Client: The target is a bacterial hemerythrin-like metal-binding domain-containing protein: MAIEWRTSYEIGVKQIDMQHKALFDKINDLLEACNSNKGKEEVINTINFLGDYVVTHFADEEKLQRESGYPEYAGHKAAHDKFVKDYESLKTRFEQEGISLNFVFTVNKVIVDWLIKHIGNADKAFGDFLKAKG

The starting antibody Fv, numbered sequentially along each chain, is: VH: QVQLVQSGAEVKKPGSSVKVSCEASGVNSFLELRSWVRQAPGQGLEWMGGILPNLNAANYAQKFQGRVTITADGLTSTVYMELSRLRSEDTAVYFCARHPILSIFLKKADDIWGQGTMVTVSA VL: DIQMTQSPSSLSASVGDRVTITCRASQSIGIFLNWYQQKPGKAPSLLIFSASRLQSGVPSRFSGSGSGTDFTLTISSLQPEDFATYYCQQTWNPPLTFGQGTKVEIK

Structure prediction before any mutation:
């Protein structure tokens, strides 16, 4: 059972919508790695790959926000910075605990819940700003 | 349709152990949490612990630490709960259940309960 | 452990009444809260997941709201088949604790 991309998550910016869809794919890769008997090293590799992609995605989004003059850029970037910090904490917890029930619930909280809220609220607001600007 | 079928009622003496089984019909799903929940006569629901069978990763409520063991067999259609050092206060119906844990993304939550197993602890 | 406190512990209401049950968590649990209905001699069944999402097959008179620490289950027009005990459960962190229950009696 995997998280499902929905077109209702689209914000109207083609590059960002493609990256959001790819994020869902990478999160599903992490969930599958947790479910498989492939071992701790394979899960950590998936964690690192997702993290690198998130950093790249945030940089691209932040660039568009600066170039468009998005008034809520500072708050949006602060949310990105916090996620990166929480993501490093998730990695540390995995290194200490391995695959556990607590780790699965942490993935659910840090990654899955955050991503939907961020896309549905903060990224959508940016998309609406661009649409109104014309 | 997935169903959870539990082993039958048990009568036990204080100090003994009980092992209750919970067999699922159908294929195990990714990140399936299988839980054990008990209910003493006239009382509320009490989560005892759970297991992710595919990961063999169990967690227990603090109240039951050291007395409860939850296990899964192989590529598990069956999960077991064993409660040791039984007391009269352990008299209850013991349910196994599947709980929704990634439900904010799902169209339909995964909610399936076994029929319950009455365990009576009496001298 | 996260404690879940339900209110009231019991209530009596007439068919057609609006019934409200509250659940309070001892710490923030986001929207990670389920509501269950249990009839005598039966296993519980899920009504609401993720605080506000109605489970398939559950009548639309049931609704859930809230986030953080305070949650509400509402039955907009009580029916005879709604005589039952209702439980909240947090799914934020193990142990996945339940509230104490609310018994709804039909007058």
């Amino acid at each position: 059972m995997a998280i499902e991309w929905r077109t209702s998550y689209e914000i109207g910016v083609k590059q960002i919508d493609m990256q959001h869809k790819a994020l869902f794919d990478k999160i599903n890769d992490l969930l599958e790695a947790c479910n498989s008997n492939k071992g701790k090293e394979e899960v950590i590799n998936t964690i690192n790959f997702l993290g690198d992609y998130v950093v790249t995605h945030f940089a691209d989004e932040e660039k568009l926000q600066r170039e468009s003059g998005y008034p809520e850029y500072a708050g949006h970037k602060a949310a990105h910075d916090k996620f990166v910090k929480d993501y490093e904490s998730l990695k540390t917890r995995f290194e200490q605990e391995g695959i556990s029930l607590n780790f699965v619930f942490t993935v659910n909280k840090v990654i899955v819940d955050w991503l939907i809220k961020h896309i549905g609220n903060a990224d959508k607001a940016f998309g609406d700003f661009l649409k109104a600007k014309g | 349709q997935v169903q959870l079928v539990q082993s039958g009622a048990e009568v036990k003496k204080p100090g003994s152990s009980v092992k209750v089984s919970c067999e699922a019909s159908g294929v195990n799903s990714f990140l399936e949490l299988r839980s054990w929940v008990r209910q003493a006569p006239g009382q509320g629901l009490e989560w005892m612990g759970g297991i992710l069978p595919n990961l063999n990763a169990a967690n227990y409520a603090q109240k039951f630490q050291g007395r409860v063991t939850i296990t899964a067999d192989g590529l598990t259609s069956t999960v077991y709960m064993e409660l040791s050092r039984l007391r009269s206060e352990d008299t209850a119906v013991y349910f196994c259940a599947r709980h929704p844990i990634l439900s904010i993304f799902l169209k339909k939550a995964d909610d399936i309960w076994g029929q319950g197993t009455m365990v009576t602890v009496s001298a | 452990d996260i404690q879940m406190t339900q209110s009231p512990s019991s209530l009596s209401a007439s068919v057609g009444d609006r019934v409200t049950i509250t659940c309070r968590a001892s710490q923030s649990i986001g929207i990670f809260l389920n509501w269950y209905q249990q009839k005598p001699g039966k296993a519980p069944s899920l009504l609401i997941f993720s605080a506000s999402r109605l489970q398939s097959g559950v009548p639309s008179r049931f609704s859930g709201s809230g986030s953080g620490t305070d949650f509400t289950l509402t039955i907009s027009s009580l029916q005879p088949e709604d005589f039952a005990t209702y439980y909240c459960q947090q799914t934020w962190n193990p142990p996945l604790t339940f509230g104490q229950g609310t018994k709804v009696e039909i007058k």

Consultant: All the structures and binding outcomes we discuss are computed predictions rather than measurements.

Client: Can you tell me whether VH F105L damages the interface?

Consultant: No, predicted binding holds. In CDR-H3, VH Phe105 rests against target Ile116 and hydrogen-bonds through its backbone to target Arg6. Leucine gives these up for contact with target Ile3, apparently an even trade. The starting design remains the running best.

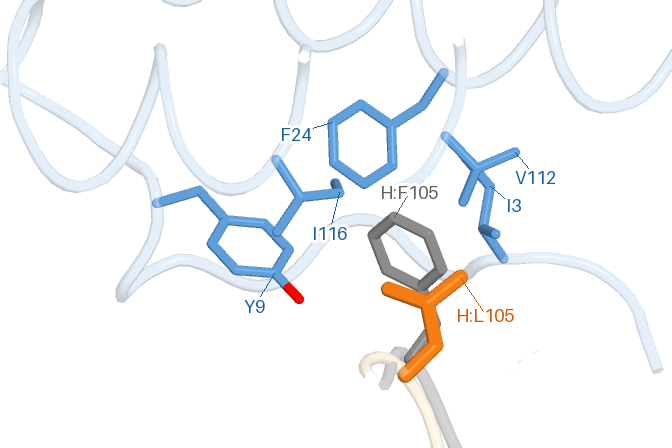
VH F105L, with the old side chain gray, the new one orange, and target Ile3, Tyr9, Phe24, Val112 and Ile116 blue. Each close-up shows one of several predicted models, with close polar atoms joined by dashes; the description keeps to bonds found in a majority of the models.

Client: What does VH L102F do to the modelled strength of the complex?

Consultant: Nothing notable. VH Leu102, in CDR-H3, touches target Asn108. The larger ring keeps that contact and also reaches target Met1, Leu31 and Val104, but touching more residues brings no predicted advantage, so leucine stays.

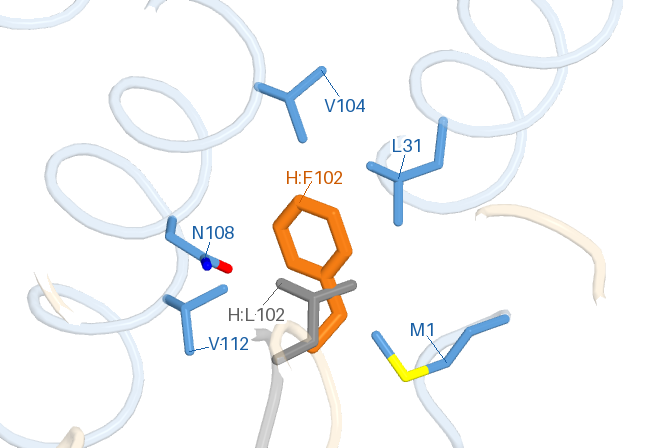
VH L102F beside target Met1, Leu31, Val104 and Asn108.

Client: Predict the direction in which VH F30L + VH I104L shifts affinity.

Consultant: Neither direction; predicted affinity is about the same. In CDR-H1, VH Leu30 lies against target Asn35 as the phenylalanine does, adding a backbone hydrogen bond to it. In CDR-H3, VH Ile104 only grazes target Val112 and Asp113, while leucine settles against Asp113. Neither replacement is kept.

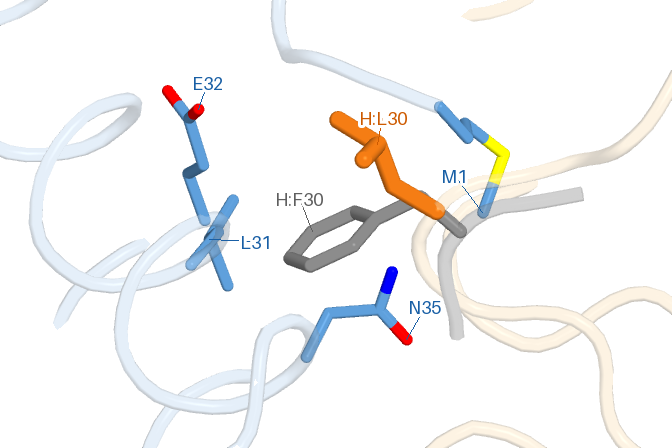
VH F30L beside target Met1, Leu31, Glu32 and Asn35.

Client: Is the binder improved by VH I104L alone?

Consultant: It appears not; computed binding hardly changes. Here the leucine meets target Val112 and Ile116, and VH Leu55 gains contact with target Asn37. Those nonpolar neighbours suit VH Leu104, yet seem to offer no more than isoleucine's light touch. The running best stands.

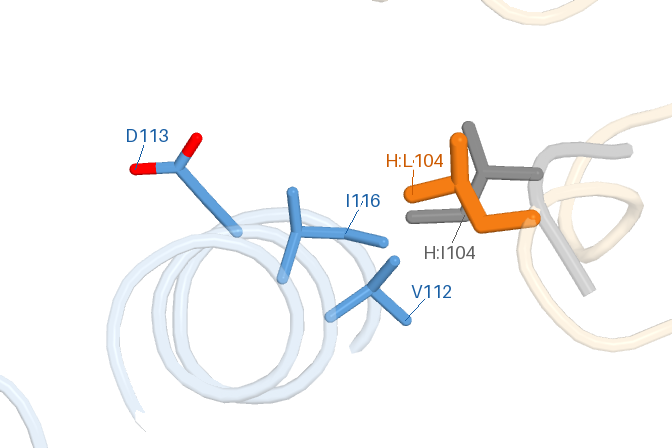
VH I104L beside target Val112, Asp113 and Ile116.

Client: Does VH K107E cost us anything in binding?

Consultant: No, it is predicted to gain binding. VH Lys107, in CDR-H3, forms a salt bridge with target Glu4; glutamate instead lies against target Arg6. Elsewhere, VH Phe30 picks up target Ala2, and VH Leu55 picks up target Asn37. A negative charge may suit the arginine's surroundings, although no new salt bridge appears. This mutant becomes the running best.

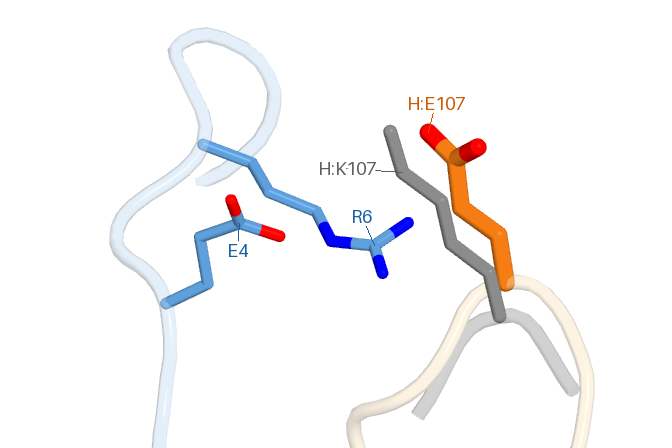
VH K107E beside target Glu4 and Arg6.

Client: Where does the VL P94K mutant land relative to the running best?

Consultant: Below it, by prediction. VL Pro94, in CDR-L3, sits against target Leu101 and Phe105. Lysine keeps Phe105 and hydrogen-bonds to target Asn102, but loses Leu101. The binder shifts, and despite some new contacts, VH Phe30 loses target Ala2, Leu31 and Glu32. Compact, rigid proline probably fits this hydrophobic patch better, and it stays.

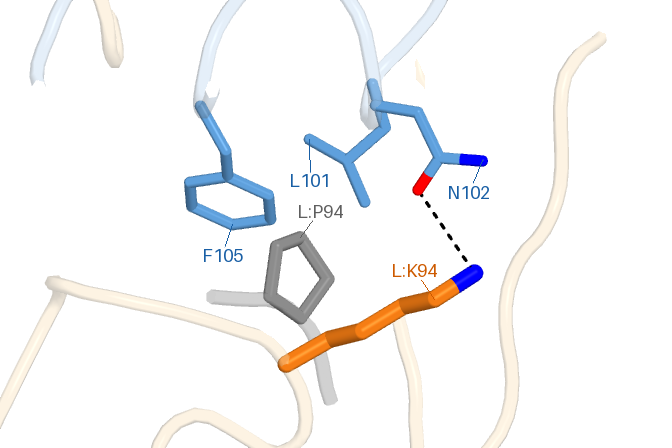
VL P94K beside target Leu101, Asn102 and Phe105.

Client: Would you be able to tell me whether VH L52E damages the interface?

Consultant: Yes, predicted binding suffers badly. VH Leu52, in CDR-H2, covers target Leu101 and Val104. With glutamate, the binder cannot be placed reliably, so its contacts are unknown. The likely cause is the cost of burying a charge against nonpolar side chains. Leucine is retained.

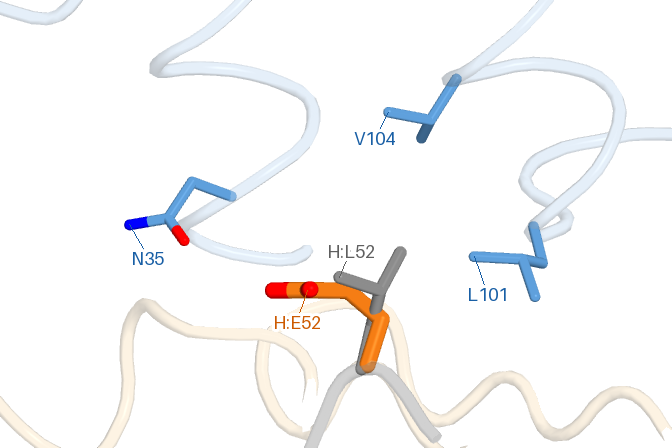
VH L52E, overlaid on the earlier design's pose, with target Asn35, Leu101 and Val104.

Client: What does VL F32E do to the predicted strength of the complex?

Consultant: Weakens it. VL Phe32, in CDR-L1, leans on target Asn108 and Asp113. Glutamate removes the ring and puts a negative charge near Asp113, which probably repels it. VH Phe30 and VH Leu31 also lose interactions with target Asn35, and VH Leu31 parts from target Leu31. The replacement is dropped.

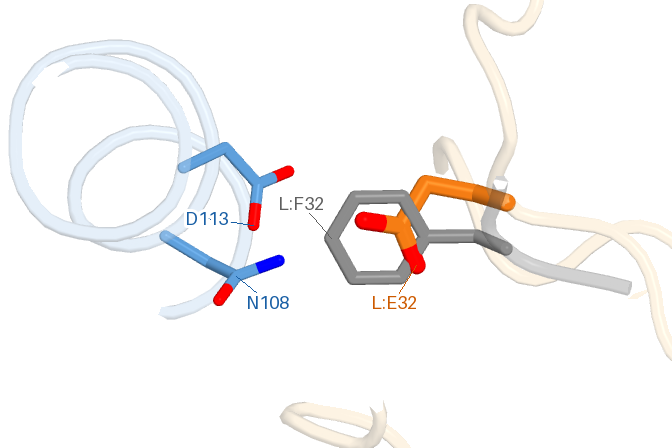
VL F32E beside target Asn108 and Asp113.

Client: Which way is VH A58T + VH L102I expected to shift affinity?

Consultant: Upward; predicted affinity rises. VH Ala58, in CDR-H2, has no lasting target contact, and threonine only brushes target Leu101. In the running best, VH Leu102 merely skims target Ala2, Leu31 and Asn108, whereas isoleucine sits firmly against Asn108. VH Ile104 also gains contact with target Asp113. Isoleucine's branching may seat the loop better, but neither replacement appears alone, so neither can take the credit. Both are carried forward.

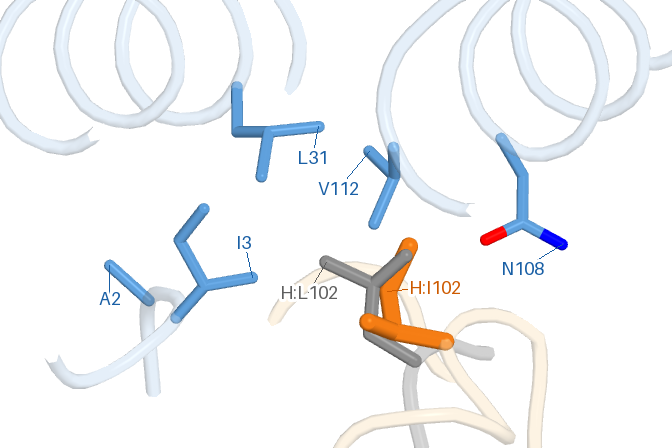
VH L102I beside target Ala2, Ile3, Leu31, Asn108 and Val112.

Client: Is the binder improved by VH F30V?

Consultant: It appears not; predicted binding worsens. VH Phe30 now spreads across target Met1, Ala2, Leu31, Glu32 and Asn35. Valine makes no persistent contact, and VH Leu31 loses its backbone hydrogen bond to target Asn35. Since leucine is tolerated here in the earlier paired mutant, reach may matter more than aromaticity. Phenylalanine stays.

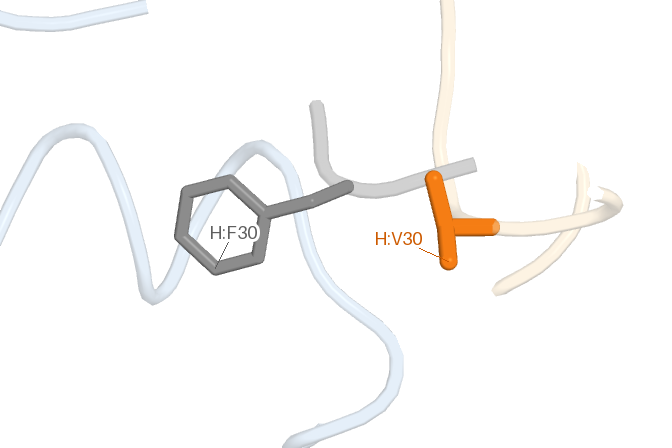
VH F30V, with the old binder overlaid on the new pose and no target residue close enough to draw.

Client: Does VH F105G cost us any binding?

Consultant: No, modelled binding improves. At this stage VH Phe105 nestles among target Ile3, Tyr9, Val112 and Ile116. Glycine surrenders those contacts but restores the backbone hydrogen bond to target Arg6, and VH Leu31 gains target Val104. With leucine neutral here earlier, the ring seems dispensable, and glycine's flexibility may help the loop settle. This is the new running best.

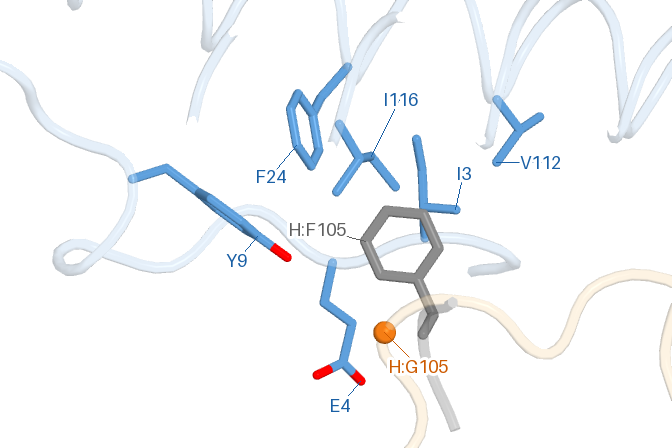
VH F105G beside target Ile3, Tyr9, Val112 and Ile116.

Client: Where does the VL F32Y mutant land against the running best?

Consultant: On par, in the predictions. VL Phe32 now touches target Lys109 and Asp113. Tyrosine keeps Lys109 and hydrogen-bonds to Asp113, while the VL Pro94 backbone bonds to target Asn102. The new bonds may only repay the cost of displacing water. Either ring seems to serve, and phenylalanine remains.

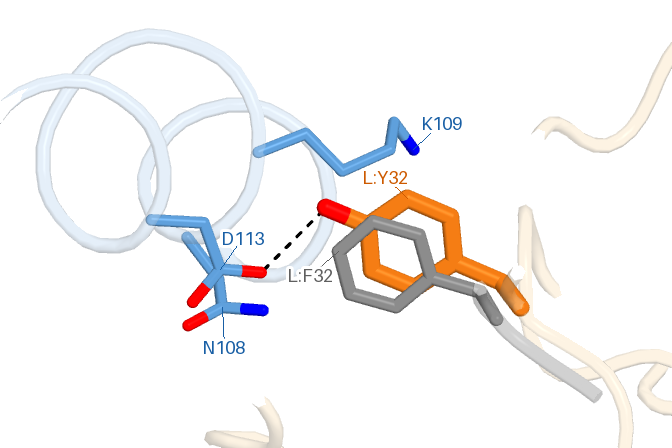
VL F32Y beside target Asn108, Lys109 and Asp113.

Client: Can you tell me whether VH I101E harms the interface?

Consultant: Yes, binding is expected to suffer severely. VH Ile101, in CDR-H3, presses against target Val104 and Phe105, with its backbone hydrogen-bonded to target Asn108. The mutant has no trustworthy predicted arrangement on the target. As with VH L52E, charge on this hydrophobic patch is the probable trouble. Isoleucine stays.

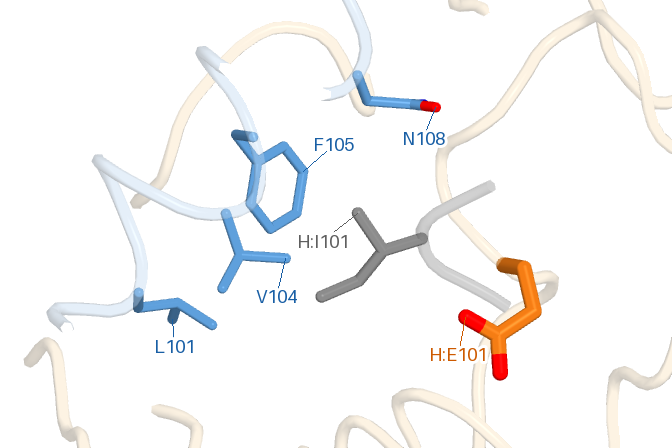
VH I101E with target Leu101, Val104, Phe105 and Asn108.

Client: What does VL I31D do to the computed strength of the complex?

Consultant: Strengthens it. VL Ile31, in CDR-L1, scarcely reaches target Lys117, whereas aspartate forms a salt bridge with it. VH Ala57 also gains contact with target Leu101. The aspartate lies near the like-charged target Asp113, but the gains apparently outweigh that repulsion. The replacement is kept.

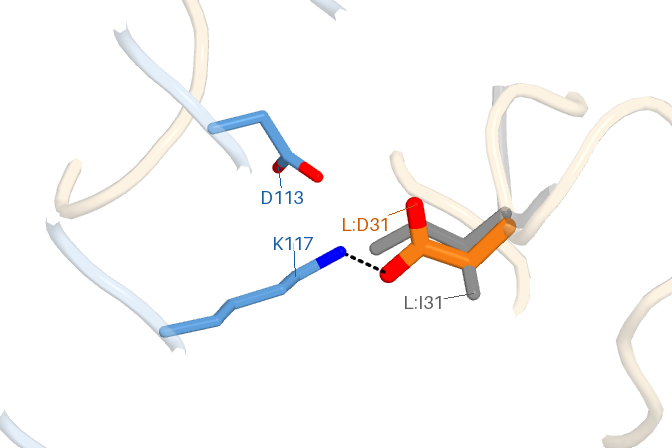
VL I31D beside target Asp113 and Lys117.

Client: Which design is best overall?

Consultant: The one carrying VH A58T + VH L102I + VH F105G + VH K107E + VL I31D. It is predicted to bind far better than the start, with a confidently modelled interface: VH: QVQLVQSGAEVKKPGSSVKVSCEASGVNSFLELRSWVRQAPGQGLEWMGGILPNLNATNYAQKFQGRVTITADGLTSTVYMELSRLRSEDTAVYFCARHPIISIGLEKADDIWGQGTMVTVSA VL: DIQMTQSPSSLSASVGDRVTITCRASQSIGDFLNWYQQKPGKAPSLLIFSASRLQSGVPSRFSGSGSGTDFTLTISSLQPEDFATYYCQQTWNPPLTFGQGTKVEIK

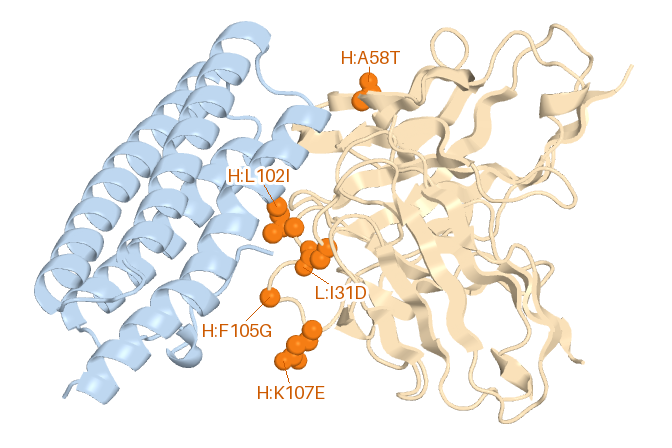
The whole final complex, with the target pale blue, the binder pale orange and side chains that differ from the start as orange spheres.

Client: What does this target want from a binder?

Consultant: The predictions favor nonpolar cover over target Leu101, Val104 and Phe105, supplied by VH Leu52, VH Ile101 and VL Pro94, alongside the untested VH Leu33 and VL Leu96. They also favor a large hydrophobic side chain at VH position 30, reaching toward target Asn35, and an aromatic ring at VL position 32, beside target Lys109 and Asp113.

Around that core, they favor aspartate at VL position 31 facing target Lys117, glutamate at VH position 107, and glycine at VH position 105, whose backbone bonds to target Arg6. VH Thr58 and VH Ile102 are supported only as a pair.

They disfavor charges on the hydrophobic patch, a side chain as short as valine at VH position 30, and an acid beside target Asp113 without a compensating salt bridge. Extra bulk or hydrogen bonds alone do not reliably improve predicted binding.